The starting design is a nanobody that lies along an exposed strand of its target, a DUF1573 domain-containing protein from an unclassified Alistipes. Every structure and effect described here is computed, and none comes from a binding measurement.

Target: MHGSTDTLRFGRLGSGEIAVLRFQLENTSAKPLVILSTQRSCGCISLDHDAQPLAPGQARTLEMTFDSRGEYGWQLKRMDLILSGAQKPLRIFVEADIE

Starting nanobody: QVQLVESGGGPVEAGGSLRLSCAASGRNLDRYSFAWFRQAPGKEREFLSVLYPGGDRYSIADSVKGRFTMSRDPAKITVYLQMNGLKPEDTAVYYCAAGVNGGGRGARKPERYDDWGQGTQVTVSS

A model of the two together, with the target as the first chain:
Amino acid sequence: MHGSTDTLRFGRLGSGEIAVLRFQLENTSAKPLVILSTQRSCGCISLDHDAQPLAPGQARTLEMTFDSRGEYGWQLKRMDLILSGAQKPLRIFVEADIE
Amino acid sequence: QVQLVESGGGPVEAGGSLRLSCAASGRNLDRYSFAWFRQAPGKEREFLSVLYPGGDRYSIADSVKGRFTMSRDPAKITVYLQMNGLKPEDTAVYYCAAGVNGGGRGARKPERYDDWGQGTQVTVSS
């Protein structure tokens, strides 16, 4: 992820909302980037992605979805993106405050 | 103040799709949340979705999860509601609304929205 933050902030949600946040994934490497899989701390989050390679220097808009049913209070969830050619996953945190 | 004009409603067969548009005009539009509500005859106004300021984040009501999505035209202040898999129970007048609210349960409340469009009718036949 390009930029200074690894946290997607959903803000205040009412419990029961299905929230979607659009963000940019940028390939700052010299090789094509593919999201091979995702690993998540909660089934309440999901990421729309495909196997289409992201060319060096290019960015793609992705959507993170947070299903807030059954959740209350401050929430911090984690998603690891398993990337082609990378030894470590790209870790994204998902934060929300559920009422 | 924000002026809102809905369009894109009409008759559609069950299983079909429609995309509603809400054209917004006014000052400081980037500060507003934009919401879709609907109202079927004899029923209370139902919250469907809200697009928060900046346009990168939205919420959808559970009742339409997986069928409805929101988006915004990055070149214009036009907010869209994409409706797929339409059912007869989706028949209603669909309203676009604008307000300055902080999210949470309040975003579902019609009284939190200051400006409303005239509505556009969606009729889903079986």
């Amino acid at each position: 992820m390009h930029g200074s933050t690894d946290t997607l902030r959903f803000g205040r949600l009412g419990s029961g909302e299905i929230a979607v946040l659009r963000f940019q994934l940028e390939n700052t490497s010299a090789k094509p980037l593919v999201i091979l899989s995702t690993q998540r701390s909660c089934g309440c989050i999901s990421l729309d992605h495909d196997a289409q390679p992201l060319a060096p220097g290019q960015a793609r808009t992705l959507e993170m979805t947070f299903d807030s049913r059954g959740e209350y209070g401050w929430q911090l969830k984690r998603m690891d993106l398993i990337l082609s050619g990378a030894q470590k996953p790209l870790r994204i945190f998902v934060e929300a405050d559920i009422e | 103040q924000v002026q809102l004009v809905e369009s894109g409603g009409g008759p559609v067969e069950a299983g079909g799709s429609l995309r509603l548009s809400c054209a917004a005009s006014g000052r400081n539009l980037d500060r507003y949340s934009f919401a879709w509500f609907r109202q079927a005859p004899g029923k209370e106004r139902e919250f469907l979705s809200v697009l928060y300021p900046g346009g990168d984040r939205y919420s959808i009501a559970d009742s339409v999860k997986g069928r409805f999505t929101m988006s915004r035209d990055p070149a214009k202040i036009t907010v869209y509601l994409q409706m797929n898999g339409l059912k007869p129970e989706d028949t209603a007048v669909y309203y676009c609304a604008a307000g300055v609210n902080g999210g949470g349960r309040g975003a579902r409340k019609p009284e939190r929205y200051d400006d409303w469009g005239q509505g556009t009718q969606v009729t889903v036949s079986s």

Numbering runs sequentially along each chain, without an antibody scheme. The binder's CDR2 and adjoining framework pair with the strand: its Asp56, Tyr58 and Ile60 form backbone hydrogen bonds with target Arg22, Val20 and Ile18, respectively. CDR3 reaches target Arg12, Ser15, Glu17 and Glu99. Each design below mutates the reference, meaning the best binder so far, and is compared with it.

If we introduce tyrosine 58 to serine and arginine 108 to lysine, should the binder improve? Tyr58 rests against target Val20 and Arg22, while Arg108 bonds to the target's Ser15 backbone and pairs with its Glu17.

Prediction: No, expect a steep decline. No reliable binding arrangement emerges. Losing the aromatic packing is a plausible cause, though the shorter lysine may contribute.

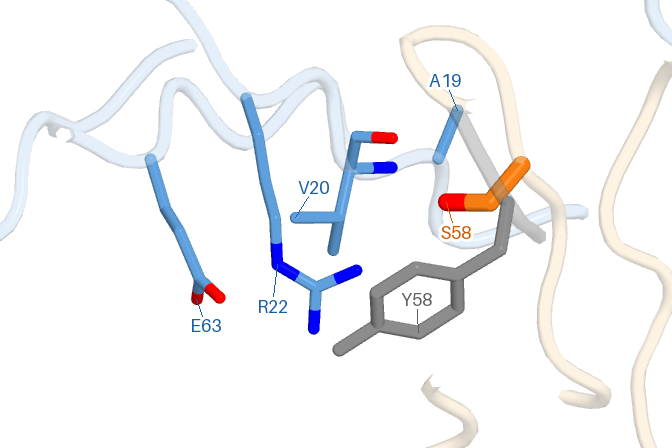
Tyrosine 58 to serine, overlaid on the reference pose near target Val20 and Arg22, with the old side chain gray, the new orange and target residues blue. These views use one predicted model apiece and draw its polar contacts as dashes; the description keeps to bonds found in a majority of the models.

Does changing glycine 55 to proline and serine 59 to threonine impair binding? Gly55 grazes target Arg22, and Ser59 hydrogen-bonds to target Glu17.

Prediction: Yes, modelled binding is impaired. Thr59 lies against target Glu17 and Ala19 without the hydrogen bond, and Pro55 makes no lasting contact. Threonine's extra methyl may turn its hydroxyl away from the carboxylate.

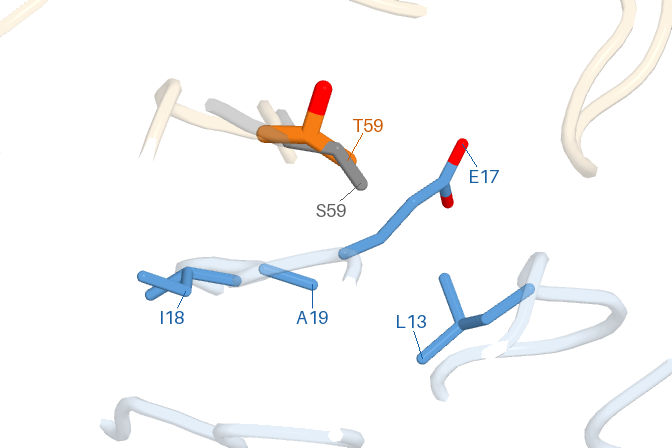
Serine 59 to threonine beside target Glu17 and Ala19.

Could serine 59 to aspartate and arginine 105 to lysine cost the binder some grip? Ser59 bonds to target Glu17, and Arg105 both bonds and packs with target Glu99.

Prediction: Yes, the computed grip loosens greatly, leaving the binder's placement uncertain. Aspartate would put a negative charge beside target Glu17, so repulsion is a reasonable suspect.

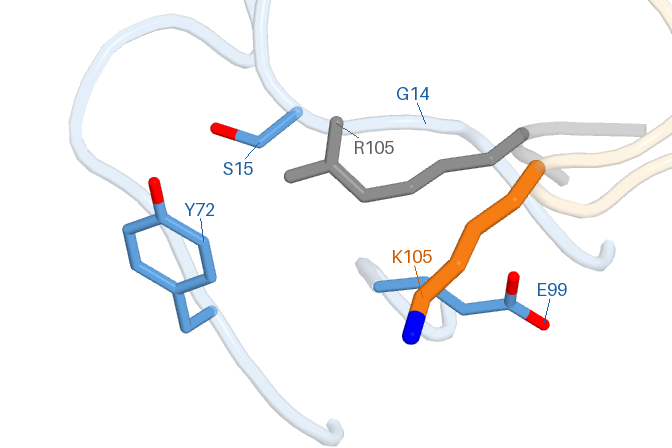
Arginine 105 to lysine, overlaid on the reference pose near target Ser15 and Glu99.

Do aspartate 56 to asparagine and glycine 102 to glutamine rate as positive, negative or null for affinity? Asp56 pairs through its backbone with target Arg22, and Gly102 brushes target Arg12.

Prediction: Positive, most likely, and this becomes the reference. Both positions keep their contacts. Elsewhere, binder Tyr52 gains a hydrogen bond to target Glu17, and binder Ile60 and Asp62 settle against target Ile18, although some contacts with target Asp67, Arg69 and Glu99 disappear. A better seating along the strand may explain the gain, but neither mutation can be credited alone.

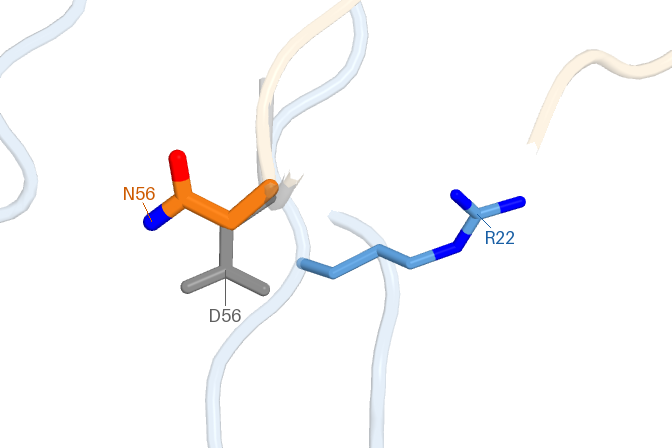
Aspartate 56 to asparagine beside target Arg22.

If we introduce serine 59 to threonine and glycine 103 to serine, should we expect improvement? Ser59 bonds to target Glu17, while Gly103 skims target Arg12 and Glu17.

Prediction: No, expect a decline. Thr59 packs against target Glu17 and Ala19, but both it and binder Tyr52 lack the hydrogen bond to that glutamate. A salt bridge from binder Arg108 apparently cannot compensate.

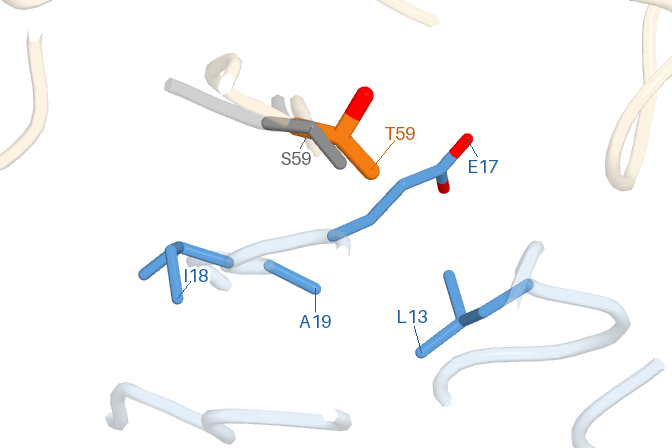
Serine 59 to threonine among target Leu13, Glu17 and Ala19.

Does changing glycine 55 to leucine and arginine 105 to isoleucine impair binding? Gly55 sits just within reach of target Arg22, and Arg105 bonds to the backbone of target Glu99.

Prediction: Yes, predicted binding is severely impaired, with no convincing complex. Isoleucine's side chain cannot donate arginine's hydrogen bond, and leucine may strain a turn suited to glycine.

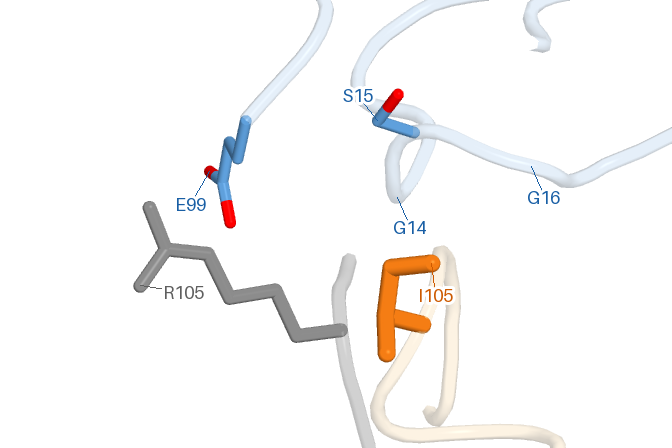
Arginine 105 to isoleucine, overlaid on the reference pose near target Ser15 and Glu99.

Could tyrosine 52 to asparagine and glycine 55 to tyrosine cost some grip? Tyr52 hydrogen-bonds to target Glu17, while Gly55 only grazes target Arg22.

Prediction: Yes, the modelled grip loosens sharply, and the binder finds no dependable position. Asparagine is probably too short to reach the glutamate, and the CDR2 turn may again miss glycine's flexibility.

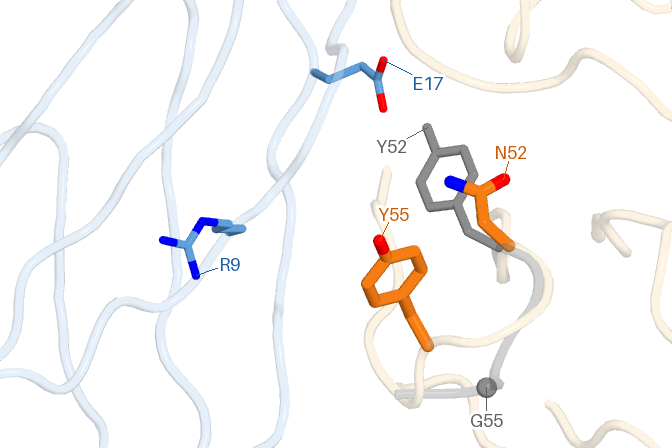
Tyrosine 52 to asparagine and glycine 55 to tyrosine, overlaid on the reference pose near target Arg9 and Glu17.

Are tyrosine 52 to aspartate and tyrosine 58 to asparagine positive, negative or null for affinity? Tyr52 bonds to target Glu17, and Tyr58 covers target Val20 and Arg22.

Prediction: Strongly negative, most likely. The complex is poorly defined, plausibly because two rings give way to small polar groups, one of them an acid facing the target's glutamate.

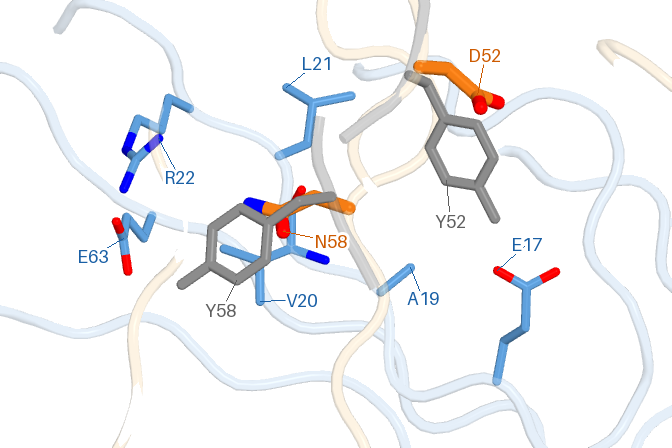
Tyrosine 52 to aspartate and tyrosine 58 to asparagine, overlaid on the reference pose near target Glu17, Val20 and Arg22.

If we introduce arginine 57 to glutamate and arginine 105 to tyrosine, should the binder improve? Arg57 leans on target Phe10 and bonds to its backbone, as Arg105 does with target Glu99.

Prediction: No, expect a large decline, with no trustworthy placement. Glutamate may be costly to bury beside the target's phenylalanine, and tyrosine removes a positive charge near target Glu99.

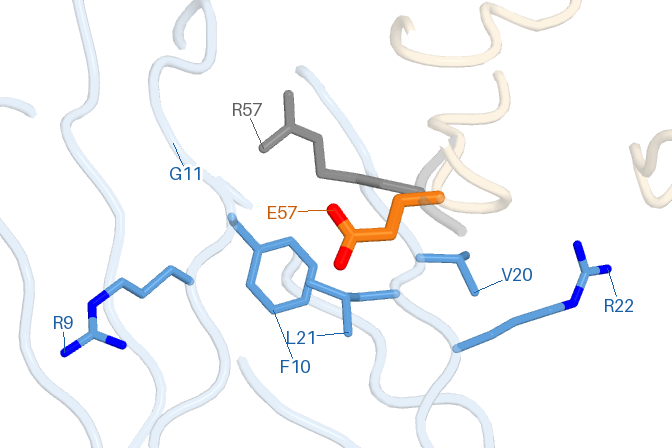
Arginine 57 to glutamate, overlaid on the reference pose near target Phe10 and Leu21.

Does changing serine 59 to threonine and glycine 104 to alanine impair binding? Ser59 bonds to target Glu17, and Gly104 lies lightly against target Arg12, Leu13, Gly14, Glu17 and Glu99.

Prediction: Yes, weaker binding is expected. Thr59 trades target Glu17 for Ala19, Ala104 makes only glancing contacts, and binder Arg105 loses its bond to target Glu99. The missing hydrogen bonds probably matter.

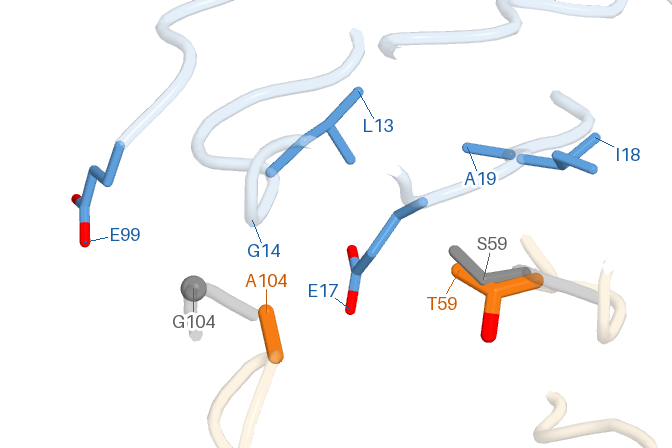
Serine 59 to threonine and glycine 104 to alanine near target Gly14, Glu17 and Ala19.

Could tyrosine 58 to arginine and arginine 108 to methionine cost some grip? Tyr58 packs against target Val20 and Arg22, while Arg108 only brushes target Gly16 and Glu17 in this reference.

Prediction: Yes, a far looser grip is expected, and no clear binding mode remains. Arg58 would face the like charge of target Arg22, and methionine gives up any attraction to target Glu17.

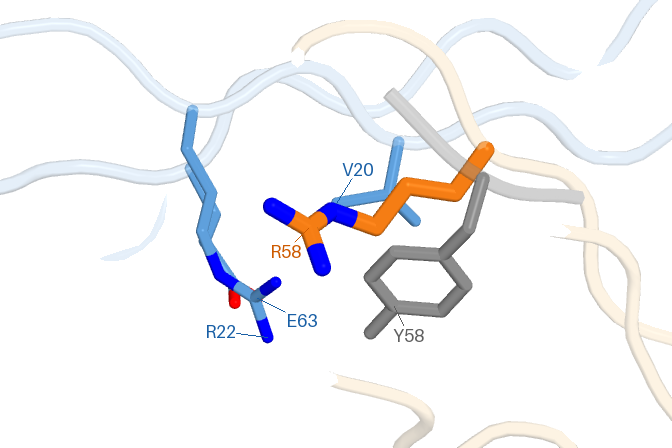
Tyrosine 58 to arginine, overlaid on the reference pose near target Val20, Arg22 and Glu63.

Do tyrosine 52 to phenylalanine and glycine 55 to asparagine rate as positive, negative or null for affinity? Tyr52 bonds to target Glu17, and Gly55 skims target Arg22.

Prediction: Negative, most likely. Without a hydroxyl, Phe52 cannot make that bond, a likely cost, while Asn55 remains peripheral. Binder Arg57 gains a salt bridge to target Glu17 but stops packing against target Phe10.

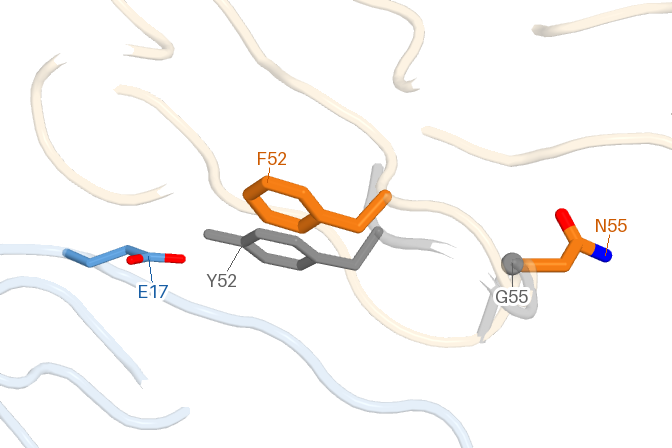
Tyrosine 52 to phenylalanine and glycine 55 to asparagine, with target Glu17.

If we introduce arginine 57 to valine and glutamine 102 to arginine, should we expect improvement? Arg57 packs against target Phe10 and bonds to its backbone, while Gln102 grazes target Arg12.

Prediction: Yes, improvement is expected, and both mutations enter the reference. Val57 nestles against target Leu21, while Arg102 stays at the fringe. A compact, strand-favoring hydrophobic residue may suit this patch well enough to outweigh the lost bond, though valine is not tested alone.

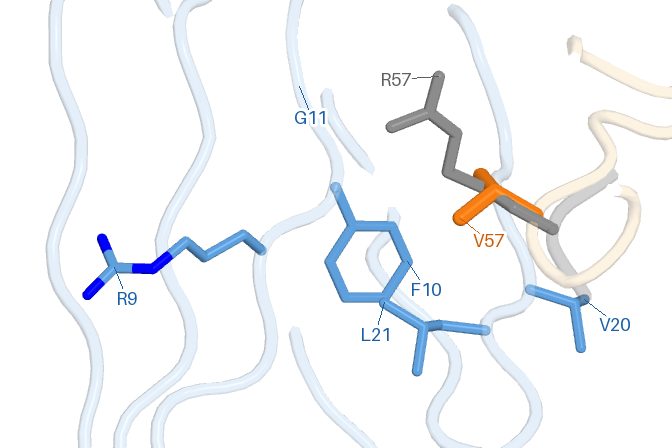
Arginine 57 to valine beside target Phe10 and Leu21.

Does changing serine 59 to tyrosine and glycine 104 to lysine impair binding? Ser59 bonds to target Glu17, and Gly104 skims the surface around target Leu13.

Prediction: Yes, computed binding suffers. Tyr59 bonds to the target's Gly14 backbone and packs against its Glu17 and Ala19, while Lys104 makes little contact. However, binder positions 52 and 59 lose their bonds to target Glu17, as does binder Met70 to target Arg22. The added bulk may shift the interface.

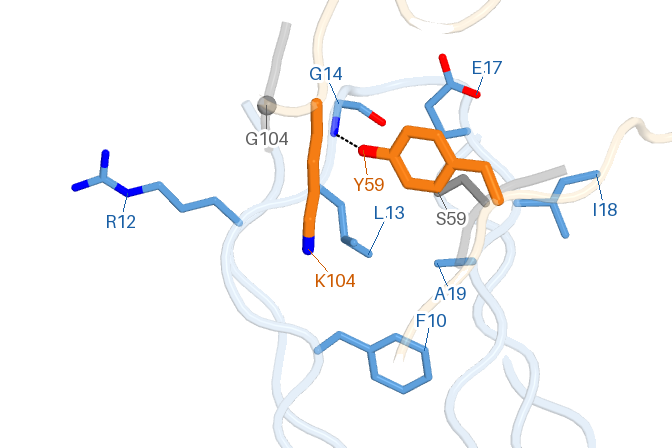
Serine 59 to tyrosine and glycine 104 to lysine near target Arg12, Gly14 and Glu17.

Could tyrosine 52 to lysine and valine 57 to tryptophan cost some grip? Tyr52 bonds to target Glu17, and Val57 rests on target Leu21.

Prediction: Yes, the predicted grip loosens drastically, with no credible docking. Tryptophan may be too large for this patch, and flexible lysine may replace a rigid ring poorly despite its complementary charge.

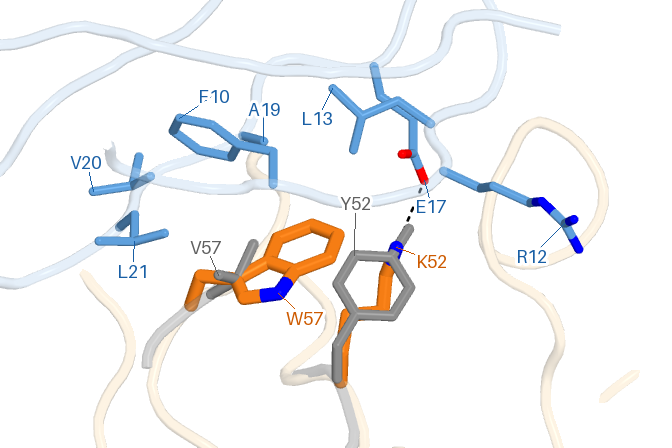
Tyrosine 52 to lysine and valine 57 to tryptophan near target Phe10, Glu17 and Leu21.

Are tyrosine 58 to methionine and serine 59 to isoleucine positive, negative or null for affinity? Tyr58 spans target Val20 and Arg22, and Ser59 bonds to target Glu17.

Prediction: Negative, most likely. Met58 keeps its hold on target Val20 but not Arg22. Ile59 packs against target Glu17 and Ala19, and the glutamate loses its bonds from binder positions 52 and 59. Greasy contact seems a poor substitute for them.

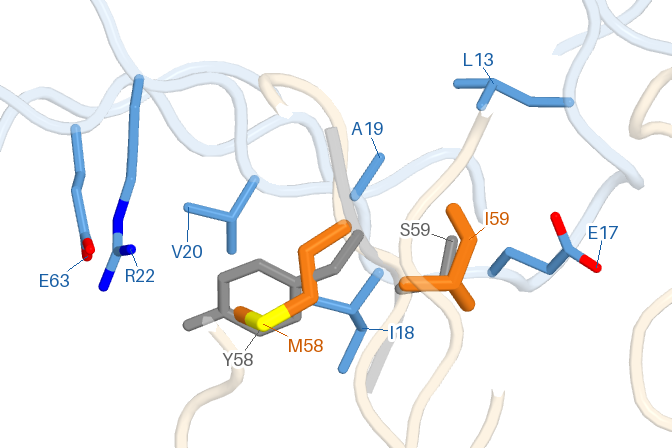
Tyrosine 58 to methionine and serine 59 to isoleucine near target Glu17, Val20 and Arg22.

If we introduce tyrosine 58 to phenylalanine and glycine 103 to proline, should the binder improve? Tyr58 lies across target Val20 and Arg22, and Gly103 brushes target Arg12.

Prediction: Yes, improvement is expected, making this the reference. Phe58 preserves the packing and backbone bond, so the hydroxyl looks dispensable. Pro103 has no persistent contact, but binder Arg108 now bonds to the target's Ser15 backbone and packs against its Gly16. Proline may stiffen CDR3 helpfully, although either mutation could be responsible.

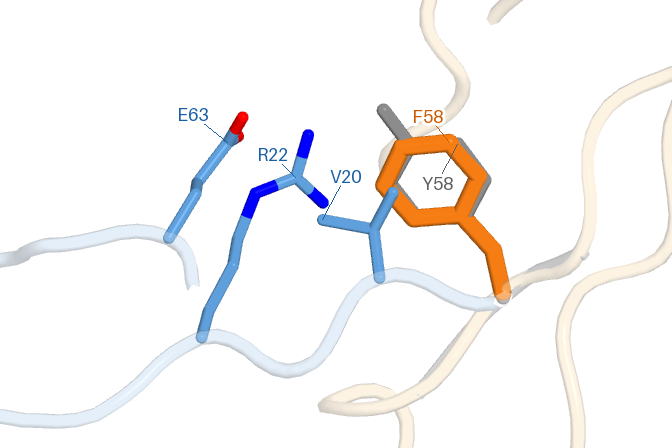
Tyrosine 58 to phenylalanine beside target Val20, Arg22 and Glu63.

Does changing arginine 102 to proline and glycine 104 to methionine impair binding? Both residues graze target Arg12, and Gly104 also skims target Leu13, Gly14, Glu17 and Glu99.

Prediction: Yes, modelled binding is greatly impaired. Met104 packs against target Arg12, but Pro102 makes no stable contact, and binder Arg108 lets go of target Ser15 and Gly16. Another proline and a bulky side chain may together distort CDR3.

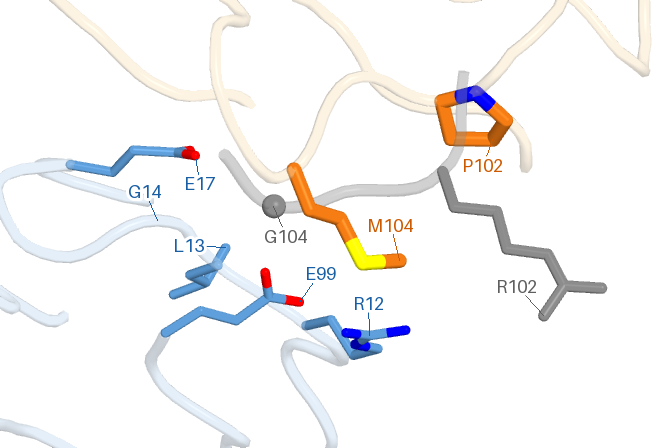
Arginine 102 to proline and glycine 104 to methionine near target Arg12, Leu13 and Gly14.

The best design overall carries Asn56, Val57, Phe58, Arg102 and Pro103. It is predicted to bind far better than the starting nanobody, through a confidently modelled interface.

Final nanobody: QVQLVESGGGPVEAGGSLRLSCAASGRNLDRYSFAWFRQAPGKEREFLSVLYPGGNVFSIADSVKGRFTMSRDPAKITVYLQMNGLKPEDTAVYYCAAGVNRPGRGARKPERYDDWGQGTQVTVSS

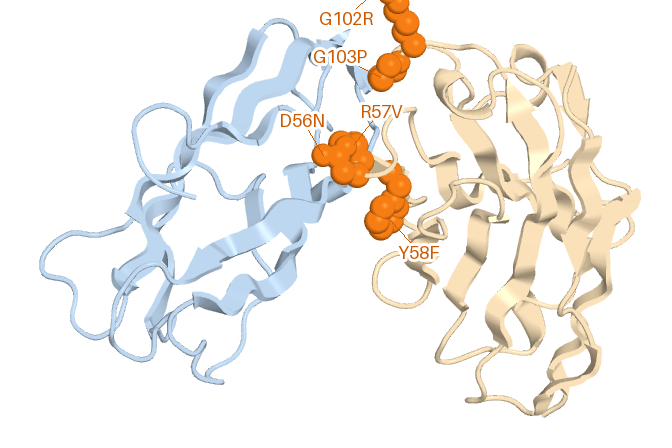
The whole final complex, with the target pale blue, the binder pale orange and side chains that differ from the start as orange spheres.

For this target, the predictions favor a binder that pairs its backbone at positions 56, 58 and 60 with the target strand from Ile18 to Arg22. Along it, they favor neutral asparagine at 56, a compact hydrophobic side chain at 57 against target Phe10 and Leu21, an aromatic ring at 58 over target Val20 and Arg22, and Ile60 against target Ile18. Target Glu17 appears best served by the hydroxyls of binder Tyr52 and Ser59. In CDR3, they favor Pro103, Arg105 and an Arg108 that reaches the target's Ser15 and Gly16 backbone.

Because the mutations come in pairs, these single-position preferences are inferences. With that caution, the predictions argue against replacing binder Gly55 or Gly104, removing the hydroxyl at 52, placing an acid or a very large ring at 57, giving up the ring at 58, or putting a branched, bulky or acidic side chain in place of serine at 59.